User: The target is a bacterial acyl-CoA thioesterase: MTAEPPMFSHRLRVRYAEVDAQAVVYNAHYLMYYDIALVEYLRAQGLPEPATPPEPGRDFVVKRTSLEFDAPLRLDDLFDVTCRVARLGRSSITFALTIVRAGESTPCNRGEIIWVYTDMQQRRACPIPAHLRALLLGAATTSAPARP
The starting binder is an antibody Fv: VH: EVKLHQSGAELVNPGASVKISCKAPGYISLSYLLEWVKQRPGHGLEWIGEINTRNGKTNYNEKFKDKATFTADTSSNTAYMQLSSLTSDDSAVYYCAKVNFLYWGQGTTVTVSS VL: DIELTQSPSSMYASLGERVTITCKASQDVYNALNWFQQKPGKSPKTLIYHANYLQDGVPSRFSGSGSGQDYSLIISSLEFEDMGIYYCLQQFKKPYTFGGGTKLELK

This is the structural model for those sequences.
Amino acid sequence: MTAEPPMFSHRLRVRYAEVDAQAVVYNAHYLMYYDIALVEYLRAQGLPEPATPPEPGRDFVVKRTSLEFDAPLRLDDLFDVTCRVARLGRSSITFALTIVRAGESTPCNRGEIIWVYTDMQQRRACPIPAHLRALLLGAATTSAPARP
Amino acid sequence: EVKLHQSGAELVNPGASVKISCKAPGYISLSYLLEWVKQRPGHGLEWIGEINTRNGKTNYNEKFKDKATFTADTSSNTAYMQLSSLTSDDSAVYYCAKVNFLYWGQGTTVTVSS
Amino acid sequence: DIELTQSPSSMYASLGERVTITCKASQDVYNALNWFQQKPGKSPKTLIYHANYLQDGVPSRFSGSGSGQDYSLIISSLEFEDMGIYYCLQQFKKPYTFGGGTKLELK
């Protein structure tokens, strides 16, 4: 029953290229917003860029992505993408993400993304080592603001 | 056991400066945040600050912002801390740490002579 | 700054005994709390990260528990090599801060 812990957040603005004829964001772009926020989360934790594997021959692979659409984002909306680690297993990590319009508290969209730590040669799940666990569980709560 | 390698002990005069190095093994260098810690007998452990070795961004503990300066050389996976205007209060063991303090250096003893 | 208060500051315990060391934070640190062991003349060694995750290579007799402001390090059955000083560290809010330490000695 305690207050929710502070969550990592990254602020974005809906741009013209992202909306349909009714100025509503097309559903595929919500996953892009979540991917942007996850990259910024990793950067804030001190992890390398997504193109750099965390260990030679091993990397995270997306296992599952699910999105729930509760309300639309519209052209020029300012919104926050929040991210937290919902579950950390032996070989997997589950992120829980939300999109909230600036100044509001009710999510417009909710997401869940599961990554599996994978030996890329054998294409099999492998244990997440402690150094990656510690970085993924870090305490950073915000990203750097977007530059003009 | 994974260890960061720090430069050796220093004996220095008051008012001088000293520069301590900390080198990470290759796979640990994939984590860009590096922490510096001071330990004096009777004063416990104090966080001096951190540097992101990728982009050079620093965060200093306010207590040390006029004492310590962090730099890094990504080509050699080496971070540096310079301590300036040394006094006897700066005599301590200094540690580096990485990956949310999971890996520590062996420590560098700095002794400021009278 | 977030203050961490460790208890006890020192203690004696017998081999095989269950040992509990506590760390109280001045505010919620949301499990961003690590435990370290330091032996004389050596650098700190991380035992527990993020309140209750065991570092690779650390014996399973060590565990961490707690949440909010109240955290504990537990040694289920004390062994001779467990003598030393134990510290907690919070990484929730900068400046990061350490507890004052708990010296564990053989009875």
């Amino acid at each position: 029953m305690t207050a929710e812990p502070p969550m990592f957040s990254h602020r974005l603005r809906v741009r013209y290229a992202e909306v349909d004829a009714q100025a509503v964001v097309y559903n595929a772009h919500y996953l892009m917003y979540y991917d942007i926020a996850l990259v910024e989360y990793l950067r804030a934790q001190g992890l390398p860029e997504p193109a750099t594997p965390p260990e030679p021959g091993r990397d995270f692979v997306v296992k599952r992505t699910s999105l729930e659409f509760d309300a639309p984002l519209r052209l020029d909306d300012l919104f926050d993408v929040t991210c937290r680690v919902a579950r950390l297993g032996r070989s997997s990590i589950t992120f829980a993400l939300t999109i909230v319009r600036a100044g509001e508290s009710t999510p417009c969209n909710r997401g869940e993304i599961i990554w599996v730590y994978t030996d890329m040669q054998q294409r099999r799940a492998c244990p997440i080592p402690a150094h990656l666990r510690a970085l993924l569980l870090g305490a950073a709560t915000t990203s750097a603001p977007a530059r003009p | 056991e994974v260890k960061l390698h720090q430069s050796g002990a220093e004996l220095v005069n008051p008012g001088a400066s000293v520069k301590i190095s900390c080198k990470a093994p290759g796979y640990i260098s994939l984590s860009y945040l590096l922490e510096w810690v001071k330990q004096r007998p009777g004063h416990g452990l104090e966080w001096i600050g951190e540097i992101n070795t990728r982009n050079g961004k620093t965060n200093y503990n306010e207590k040390f912002k006029d004492k310590a300066t962090f730099t890094a050389d990504t080509s050699s996976n080496t971070a540096y801390m310079q301590l300036s205007s040394l006094t006897s209060d700066d005599s301590a063991v200094y540690y580096c740490a990485k990956v949310n303090f999971l890996y520590w250096g062996q420590g560098t003893t700095v002794t400021v002579s009278s | 700054d977030i203050e961490l208060t460790q208890s006890p500051s020192s203690m004696y315990a017998s081999l095989g005994e269950r040992v509990t060391i506590t760390c109280k934070a001045s505010q919620d640190v949301y499990n961003a709390l690590n435990w370290f062991q330091q032996k004389p003349g050596k650098s700190p060694k991380t035992l527990i990260y993020h309140a209750n995750y065991l570092q690779d290579g650390v014996p399973s007799r060590f565990s961490g528990s707690g949440s909010g402001q109240d955290y504990s390090l537990i040694i289920s059955s004390l062994e001779f090599e467990d003598m030393g000083i134990y510290y907690c560290l919070q990484q929730f809010k900068k400046p990061y801060t350490f507890g004052g330490g708990t010296k564990l000695e053989l009875k």
Where does it sit?

Model: Its heavy chain (HC) meets the target's Gly46–Glu49 loop, with a salt bridge from HC Arg54 to Glu49. Both HC and the light chain (LC) lie against the helix spanning Ala130–Leu137, and LC also reaches Pro5, Pro6 and Leu88. Numbering is sequential along each chain, not a standard antibody scheme. All structures and binding effects here are computed, not measured.

User: Each candidate modifies the best design so far, the baseline. HC Leu33 touches target Gly46, and LC Tyr49 lies against Ala130, Arg133 and Ala134. Is HC L33Y + LC Y49W a gain-of-affinity pair?

Model: No, predicted affinity falls sharply. The complex cannot be placed reliably, so the new contacts are unknown. Both replacements add bulk and may crowd the interface, but neither can be singled out.

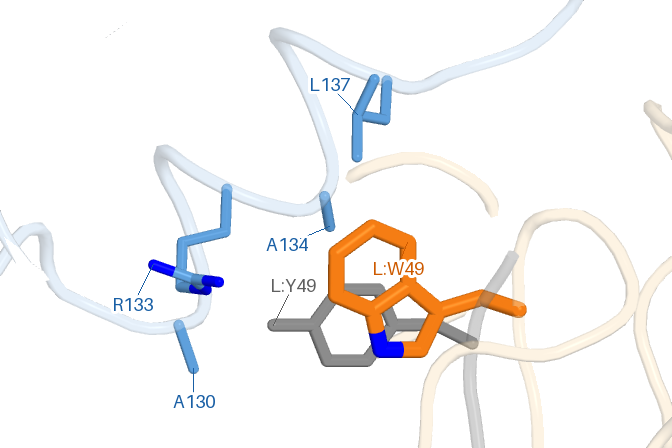
LC Y49W beside target Ala130, Arg133, Ala134 and Leu137, with the old side chain gray, the new one orange and the target blue. Dashes in these pictures mark polar contacts in a single prediction; only those that persist from model to model count as bonds in the text.

User: HC Tyr103 contacts target His131, and LC Tyr30 rests on Pro5 and Pro6. True or false: HC Y103L + LC Y30W binds less well than the baseline.

Model: True, it is predicted to bind less well, and its position is uncertain. Aromatic rings suit histidine and proline, so removing one ring or enlarging the other could spoil the fit.

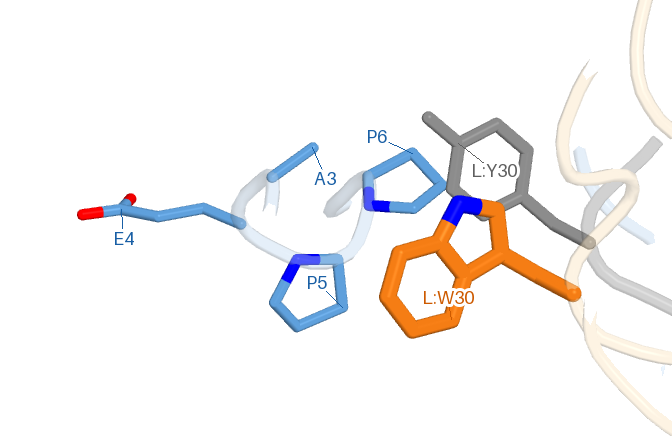
LC Y30W with target residues Ala3 through Pro6.

User: Take the LC tyrosines on those prolines and on the helix. Which way does LC Y30M + Y49S shift affinity?

Model: Steeply downward, in the prediction. No dependable binding geometry emerges. Flexible methionine and small serine probably cannot supply the flat surfaces of the rings, though their separate effects are unknown.

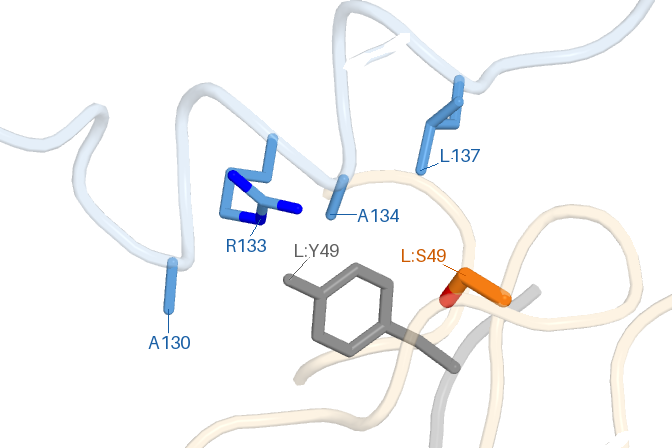
LC Y49S facing target Ala130, Arg133, Ala134 and Leu137.

User: HC Leu33 meets target Gly46, while LC Tyr53 covers Leu88 and Leu137. Does HC L33I + LC Y53W loosen the hold?

Model: No, the predicted hold is about the same, so the baseline stays. Ile33 still meets Gly46, and Trp53 keeps Leu88 but trades Leu137 for Arg133. HC Arg54 also comes near the like-charged target Arg43. Gains and losses may cancel.

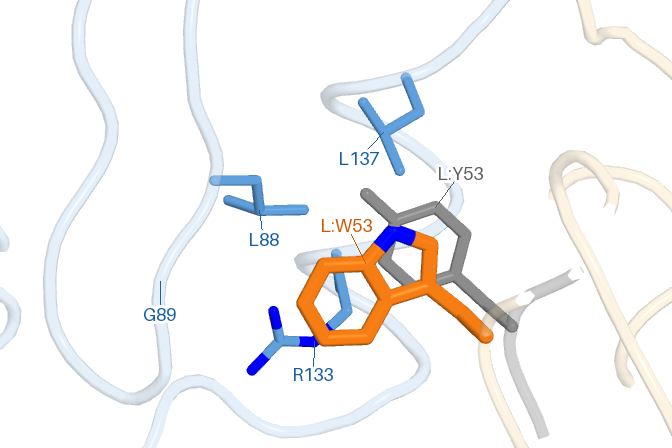
LC Y53W among target Leu88, Arg133 and Leu137.

User: HC Ser31 only grazes target Gly46 and Leu135, and LC Tyr49 sits on the helix. Does HC S31R + LC Y49F raise affinity?

Model: Yes, predicted affinity improves, and both enter the baseline. Arg31 lies along target Leu47, Pro54 and Leu135, hydrogen bonding to His131 and the Pro54 backbone. Phe49 keeps the tyrosine's contacts. HC Leu33 gains Gln45 and HC Leu102 gains His131, while LC His50 loses its hydrogen bond to the Leu137 backbone. Arginine's reach is a plausible cause, although the pair shares the credit.

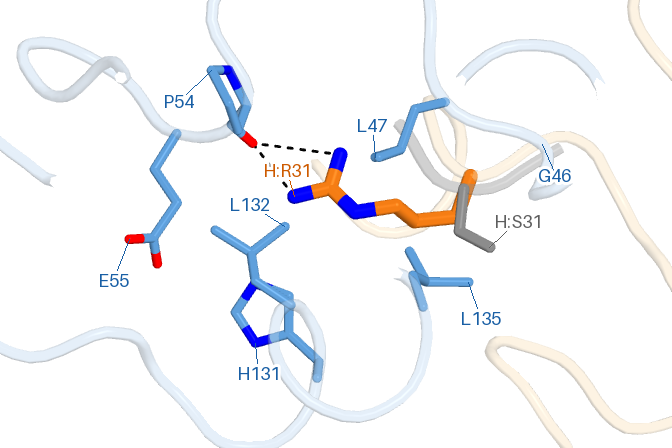
HC S31R amid target Leu47, Pro54, His131 and Leu135.

User: HC Leu33 now touches target Gln45 and Gly46. True or false: HC L33I alone weakens binding.

Model: False, predicted binding is better, and Ile33 is carried forward. It touches only Gly46, so the contacts do not explain the gain. Branching near the backbone might steady the loop. Its earlier neutral showing involves LC Y53W and a different baseline, either of which could mask a benefit.

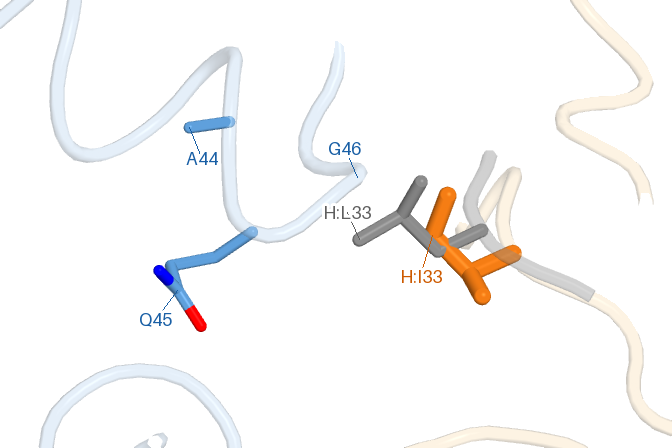
HC L33I next to target Ala44, Gln45 and Gly46.

User: HC Arg31 contacts target Leu47 and hydrogen bonds to the Pro54 backbone; LC Asp56 touches Ala130. Predict the direction for HC R31V + LC D56E.

Model: Downward; computed affinity drops a long way. Val31 reaches only Leu135, while Glu56 keeps Ala130. LC Gln91 picks up Ala139, and LC Tyr30 loses Glu4. Valine's short side chain, unable to hydrogen bond, is the likelier culprit.

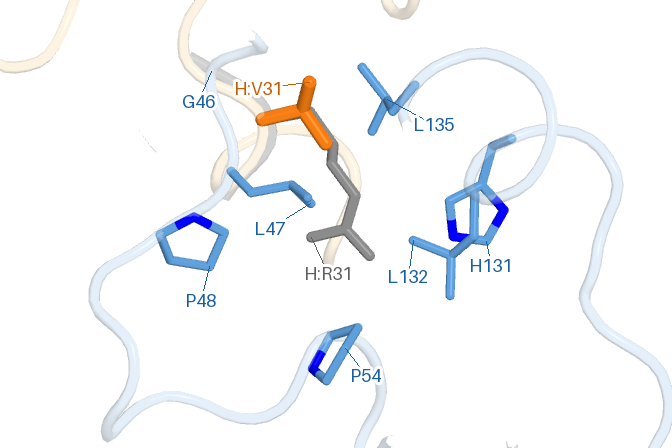
HC R31V with target Leu47, Pro54, His131 and Leu135.

User: HC Tyr32 lies over target Gly46, Leu47 and Pro48, with a backbone-to-backbone hydrogen bond to Gly46. Does HC Y32K reduce the grip?

Model: Yes, the modelled grip weakens. Lys32 merely brushes Arg43 and Gly46, and the hydrogen bond is gone. HC Tyr27 gains Glu55, but HC Arg31 loses Leu47, HC Ile33 loses Gly46 and LC Tyr30 loses Pro6. The ring probably seats the surrounding loop, and a positive charge near target Arg43 is unlikely to help.

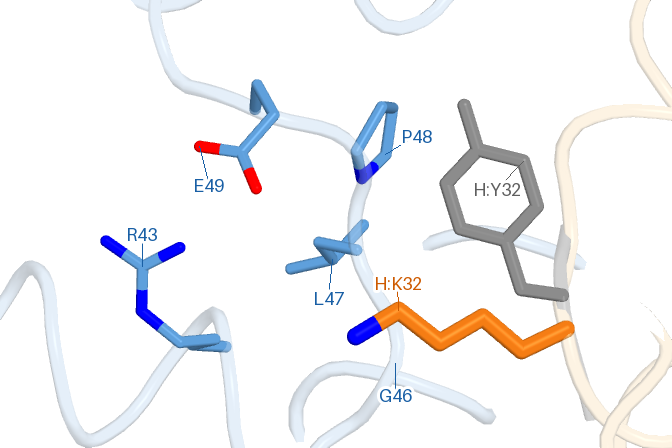
HC Y32K beside target Arg43, Gly46, Leu47 and Pro48.

User: HC Val99 contacts target His131 and Leu135, and LC Tyr53 covers Leu88 and Leu137. Is HC V99E + LC Y53L a gain?

Model: No, a large loss is predicted, with no trustworthy placement. Burying a carboxylate against Leu135 would be costly, and leucine offers less surface than tyrosine. Either could contribute.

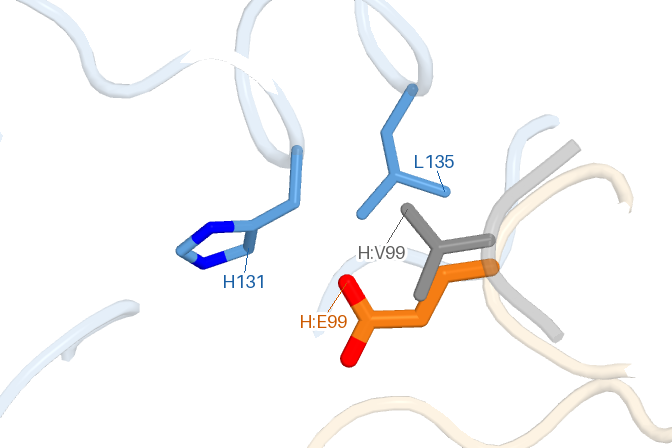
HC V99E near target His131 and Leu135.

User: HC Leu30 skims target Gly46, Leu47, Pro48 and Thr52. True or false: HC L30F falls short of the baseline.

Model: True, it is predicted to bind far less well. Phe30 makes no lasting target contact, HC Tyr27 loses His131 and HC Ile33 loses Gly46. The harm looks indirect, perhaps a shift in how this HC loop sits.

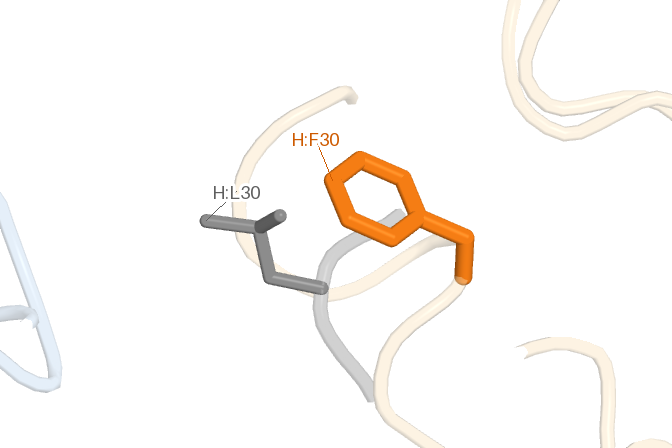
HC L30F, with the old binder laid onto the new pose and no target residue close enough to draw.

User: HC Tyr32 covers target Gly46 through Pro48, and LC Asp56 meets Ala130. Where does HC Y32F + LC D56Y send affinity?

Model: Predicted affinity plunges, and the binder has no reliable position. Losing the Tyr32 hydroxyl may matter, or a bulky ring may not fit beside Ala130. This candidate cannot separate the two.

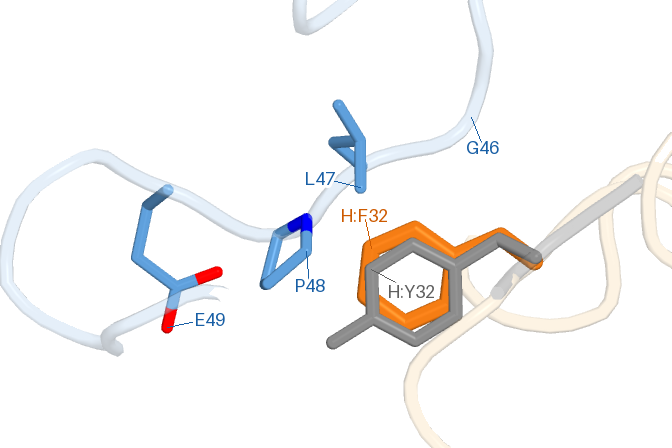
HC Y32F laid onto the earlier design's pose, with target Gly46 through Glu49.

User: LC Gln55 has only a glancing contact with target Ala130. Does LC Q55A loosen the hold?

Model: Yes, the predicted hold is reduced. Ala55 has no consistent target contact, and LC Tyr53 loses Leu88. Glutamine may support the loop that presents Tyr53.

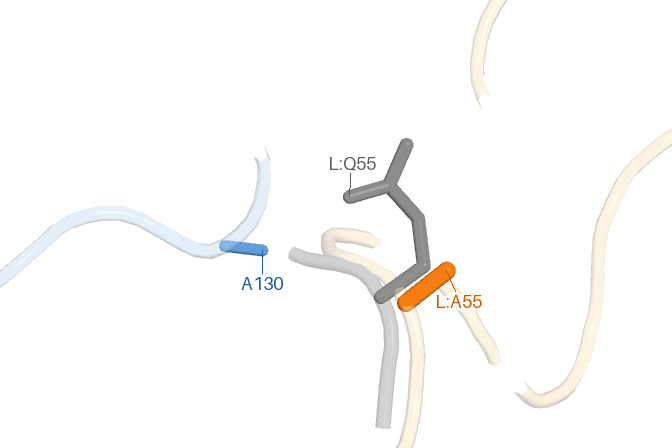
LC Q55A and target Ala130.

User: LC Gln91 just reaches target Ala139. Is LC Q91L a gain-of-affinity replacement?

Model: Yes, computed affinity rises, and Leu91 joins the baseline. It settles against Ala139 and forms a backbone-to-backbone hydrogen bond with Ala140, although LC Tyr30 loses Glu4. A nonpolar side chain probably suits alanine's methyl group better than an amide does.

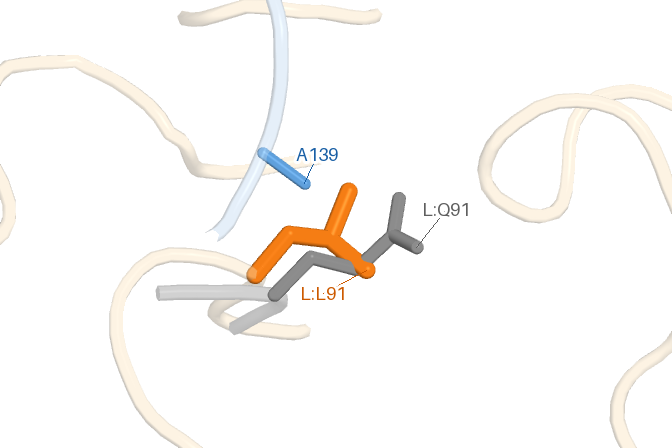
LC Q91L and target Ala139.

User: HC Leu34 has no regular target contact, while LC Asp56 touches Ala130 and now hydrogen bonds to its backbone. True or false: HC L34M + LC D56E binds less well.

Model: False, it is predicted to bind about as well, and neither is kept. Met34 also stays off the target. Glu56 only grazes Ala130, without the hydrogen bond, while LC Tyr30 regains Glu4. These small changes may balance.

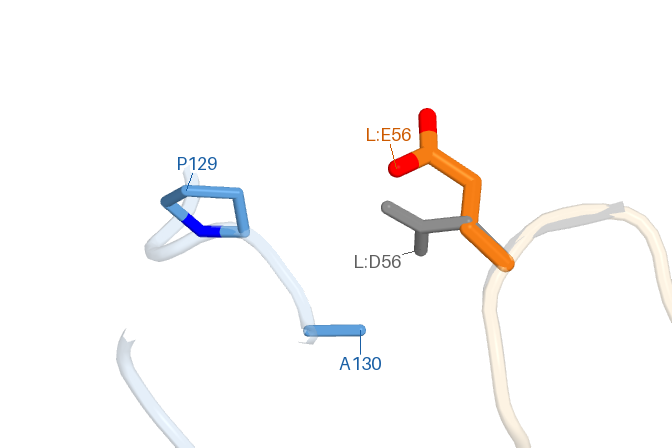
LC D56E beside target Pro129 and Ala130.

User: HC Asn100 hydrogen bonds to the backbone of target Ala134, as LC Asp56 does to Ala130. Which direction for HC N100K + LC D56E?

Model: Upward; predicted affinity rises, and both pass into the baseline. Lys100 runs along Ala134 and Leu135 and hydrogen bonds to Gln45, linking the helix to the other half of the site. Here Glu56 keeps the Ala130 hydrogen bond, while LC Leu91 loses its Ala139 and Ala140 contacts. Lysine's reach is the likelier source, since D56E brings no gain in its other pairings, but N100K is not isolated.

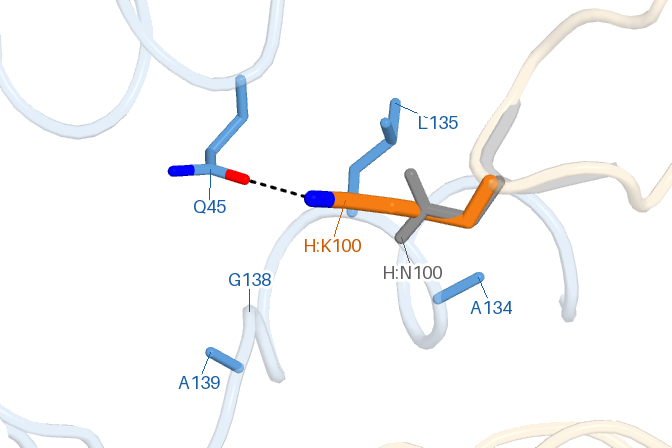
HC N100K among target Gln45, Ala134 and Leu135.

User: HC Leu30 still lightly touches target Gly46 through Pro48, and Thr52. Does HC L30Y weaken the hold?

Model: No, the modelled hold is essentially unaffected, and Leu30 stays. Tyr30 skims Gly46 through Pro48. Ring size alone therefore cannot explain the phenylalanine result; the hydroxyl or the changed baseline may matter, but the contacts do not settle it.

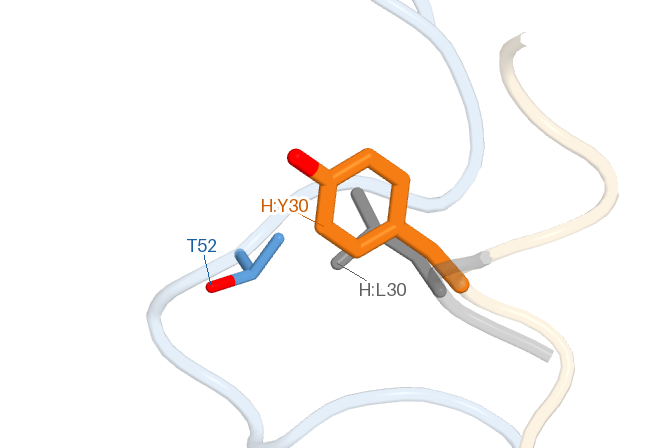
HC L30Y near target Thr52.

User: HC Arg31 contacts target Leu47 and Leu135 and bonds to the Pro54 backbone, while HC Tyr32 covers Gly46 through Pro48. Is HC R31P + Y32W a gain?

Model: No, predicted affinity declines, so the baseline stands. Trp32 keeps the tyrosine's contacts and backbone hydrogen bond and adds Arg43, but Pro31 retains only Leu135. As with valine, the lost reach to Leu47 and Pro54 is the probable cost.

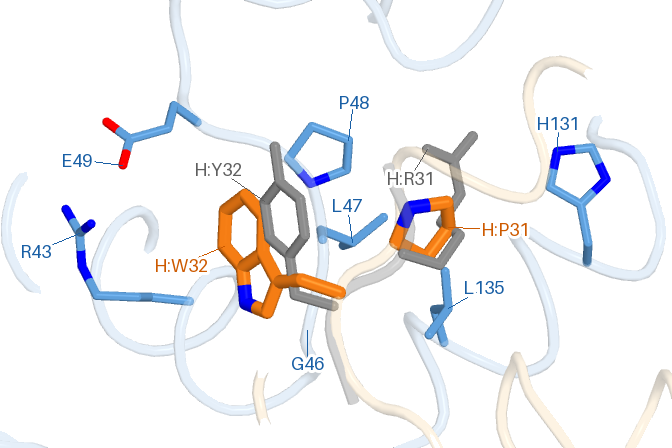
HC R31P + Y32W with target Arg43, Gly46, Leu47, Pro48 and Leu135.

User: Which design is best overall?

Model: It carries HC S31R + L33I + N100K and LC Y49F + D56E + Q91L: VH: EVKLHQSGAELVNPGASVKISCKAPGYISLRYILEWVKQRPGHGLEWIGEINTRNGKTNYNEKFKDKATFTADTSSNTAYMQLSSLTSDDSAVYYCAKVKFLYWGQGTTVTVSS VL: DIELTQSPSSMYASLGERVTITCKASQDVYNALNWFQQKPGKSPKTLIFHANYLQEGVPSRFSGSGSGQDYSLIISSLEFEDMGIYYCLQLFKKPYTFGGGTKLELK
It is predicted to bind far better than the start, with a confidently modelled interface.

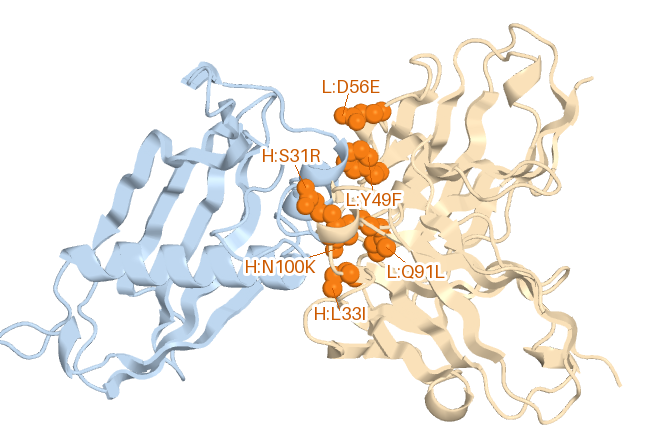
The whole final complex, with the target pale blue, the binder pale orange and side chains that differ from the start as orange spheres.

User: What does this target want from a binder?

Model: The predictions favor long side chains with hydrogen-bonding tips that span the site: HC Arg31 between target Leu135, Leu47 and Pro54, and HC Lys100 between the helix and Gln45. Along the target's Gly46–Glu49 loop, they favor HC Tyr32 and Ile33, with the HC Arg54 salt bridge retained.

The helix appears to want mostly nonpolar cover from HC Val99, Leu102 and Tyr103 and LC Phe49 and Tyr53, with Glu or Asp at LC 56 bonding to the Ala130 backbone. LC Tyr30 and Phe92 cover the target's N-terminal stretch. LC Gln55 and Leu91 are favored despite little direct contact in the final model.

Single replacements argue against lysine at HC 32, phenylalanine at HC 30 and alanine at LC 55. Paired ones suggest, less firmly, avoiding short side chains at HC 31, an acid at HC 99, tyrosine at HC 33 or LC 56, and a much larger or smaller residue at LC 49.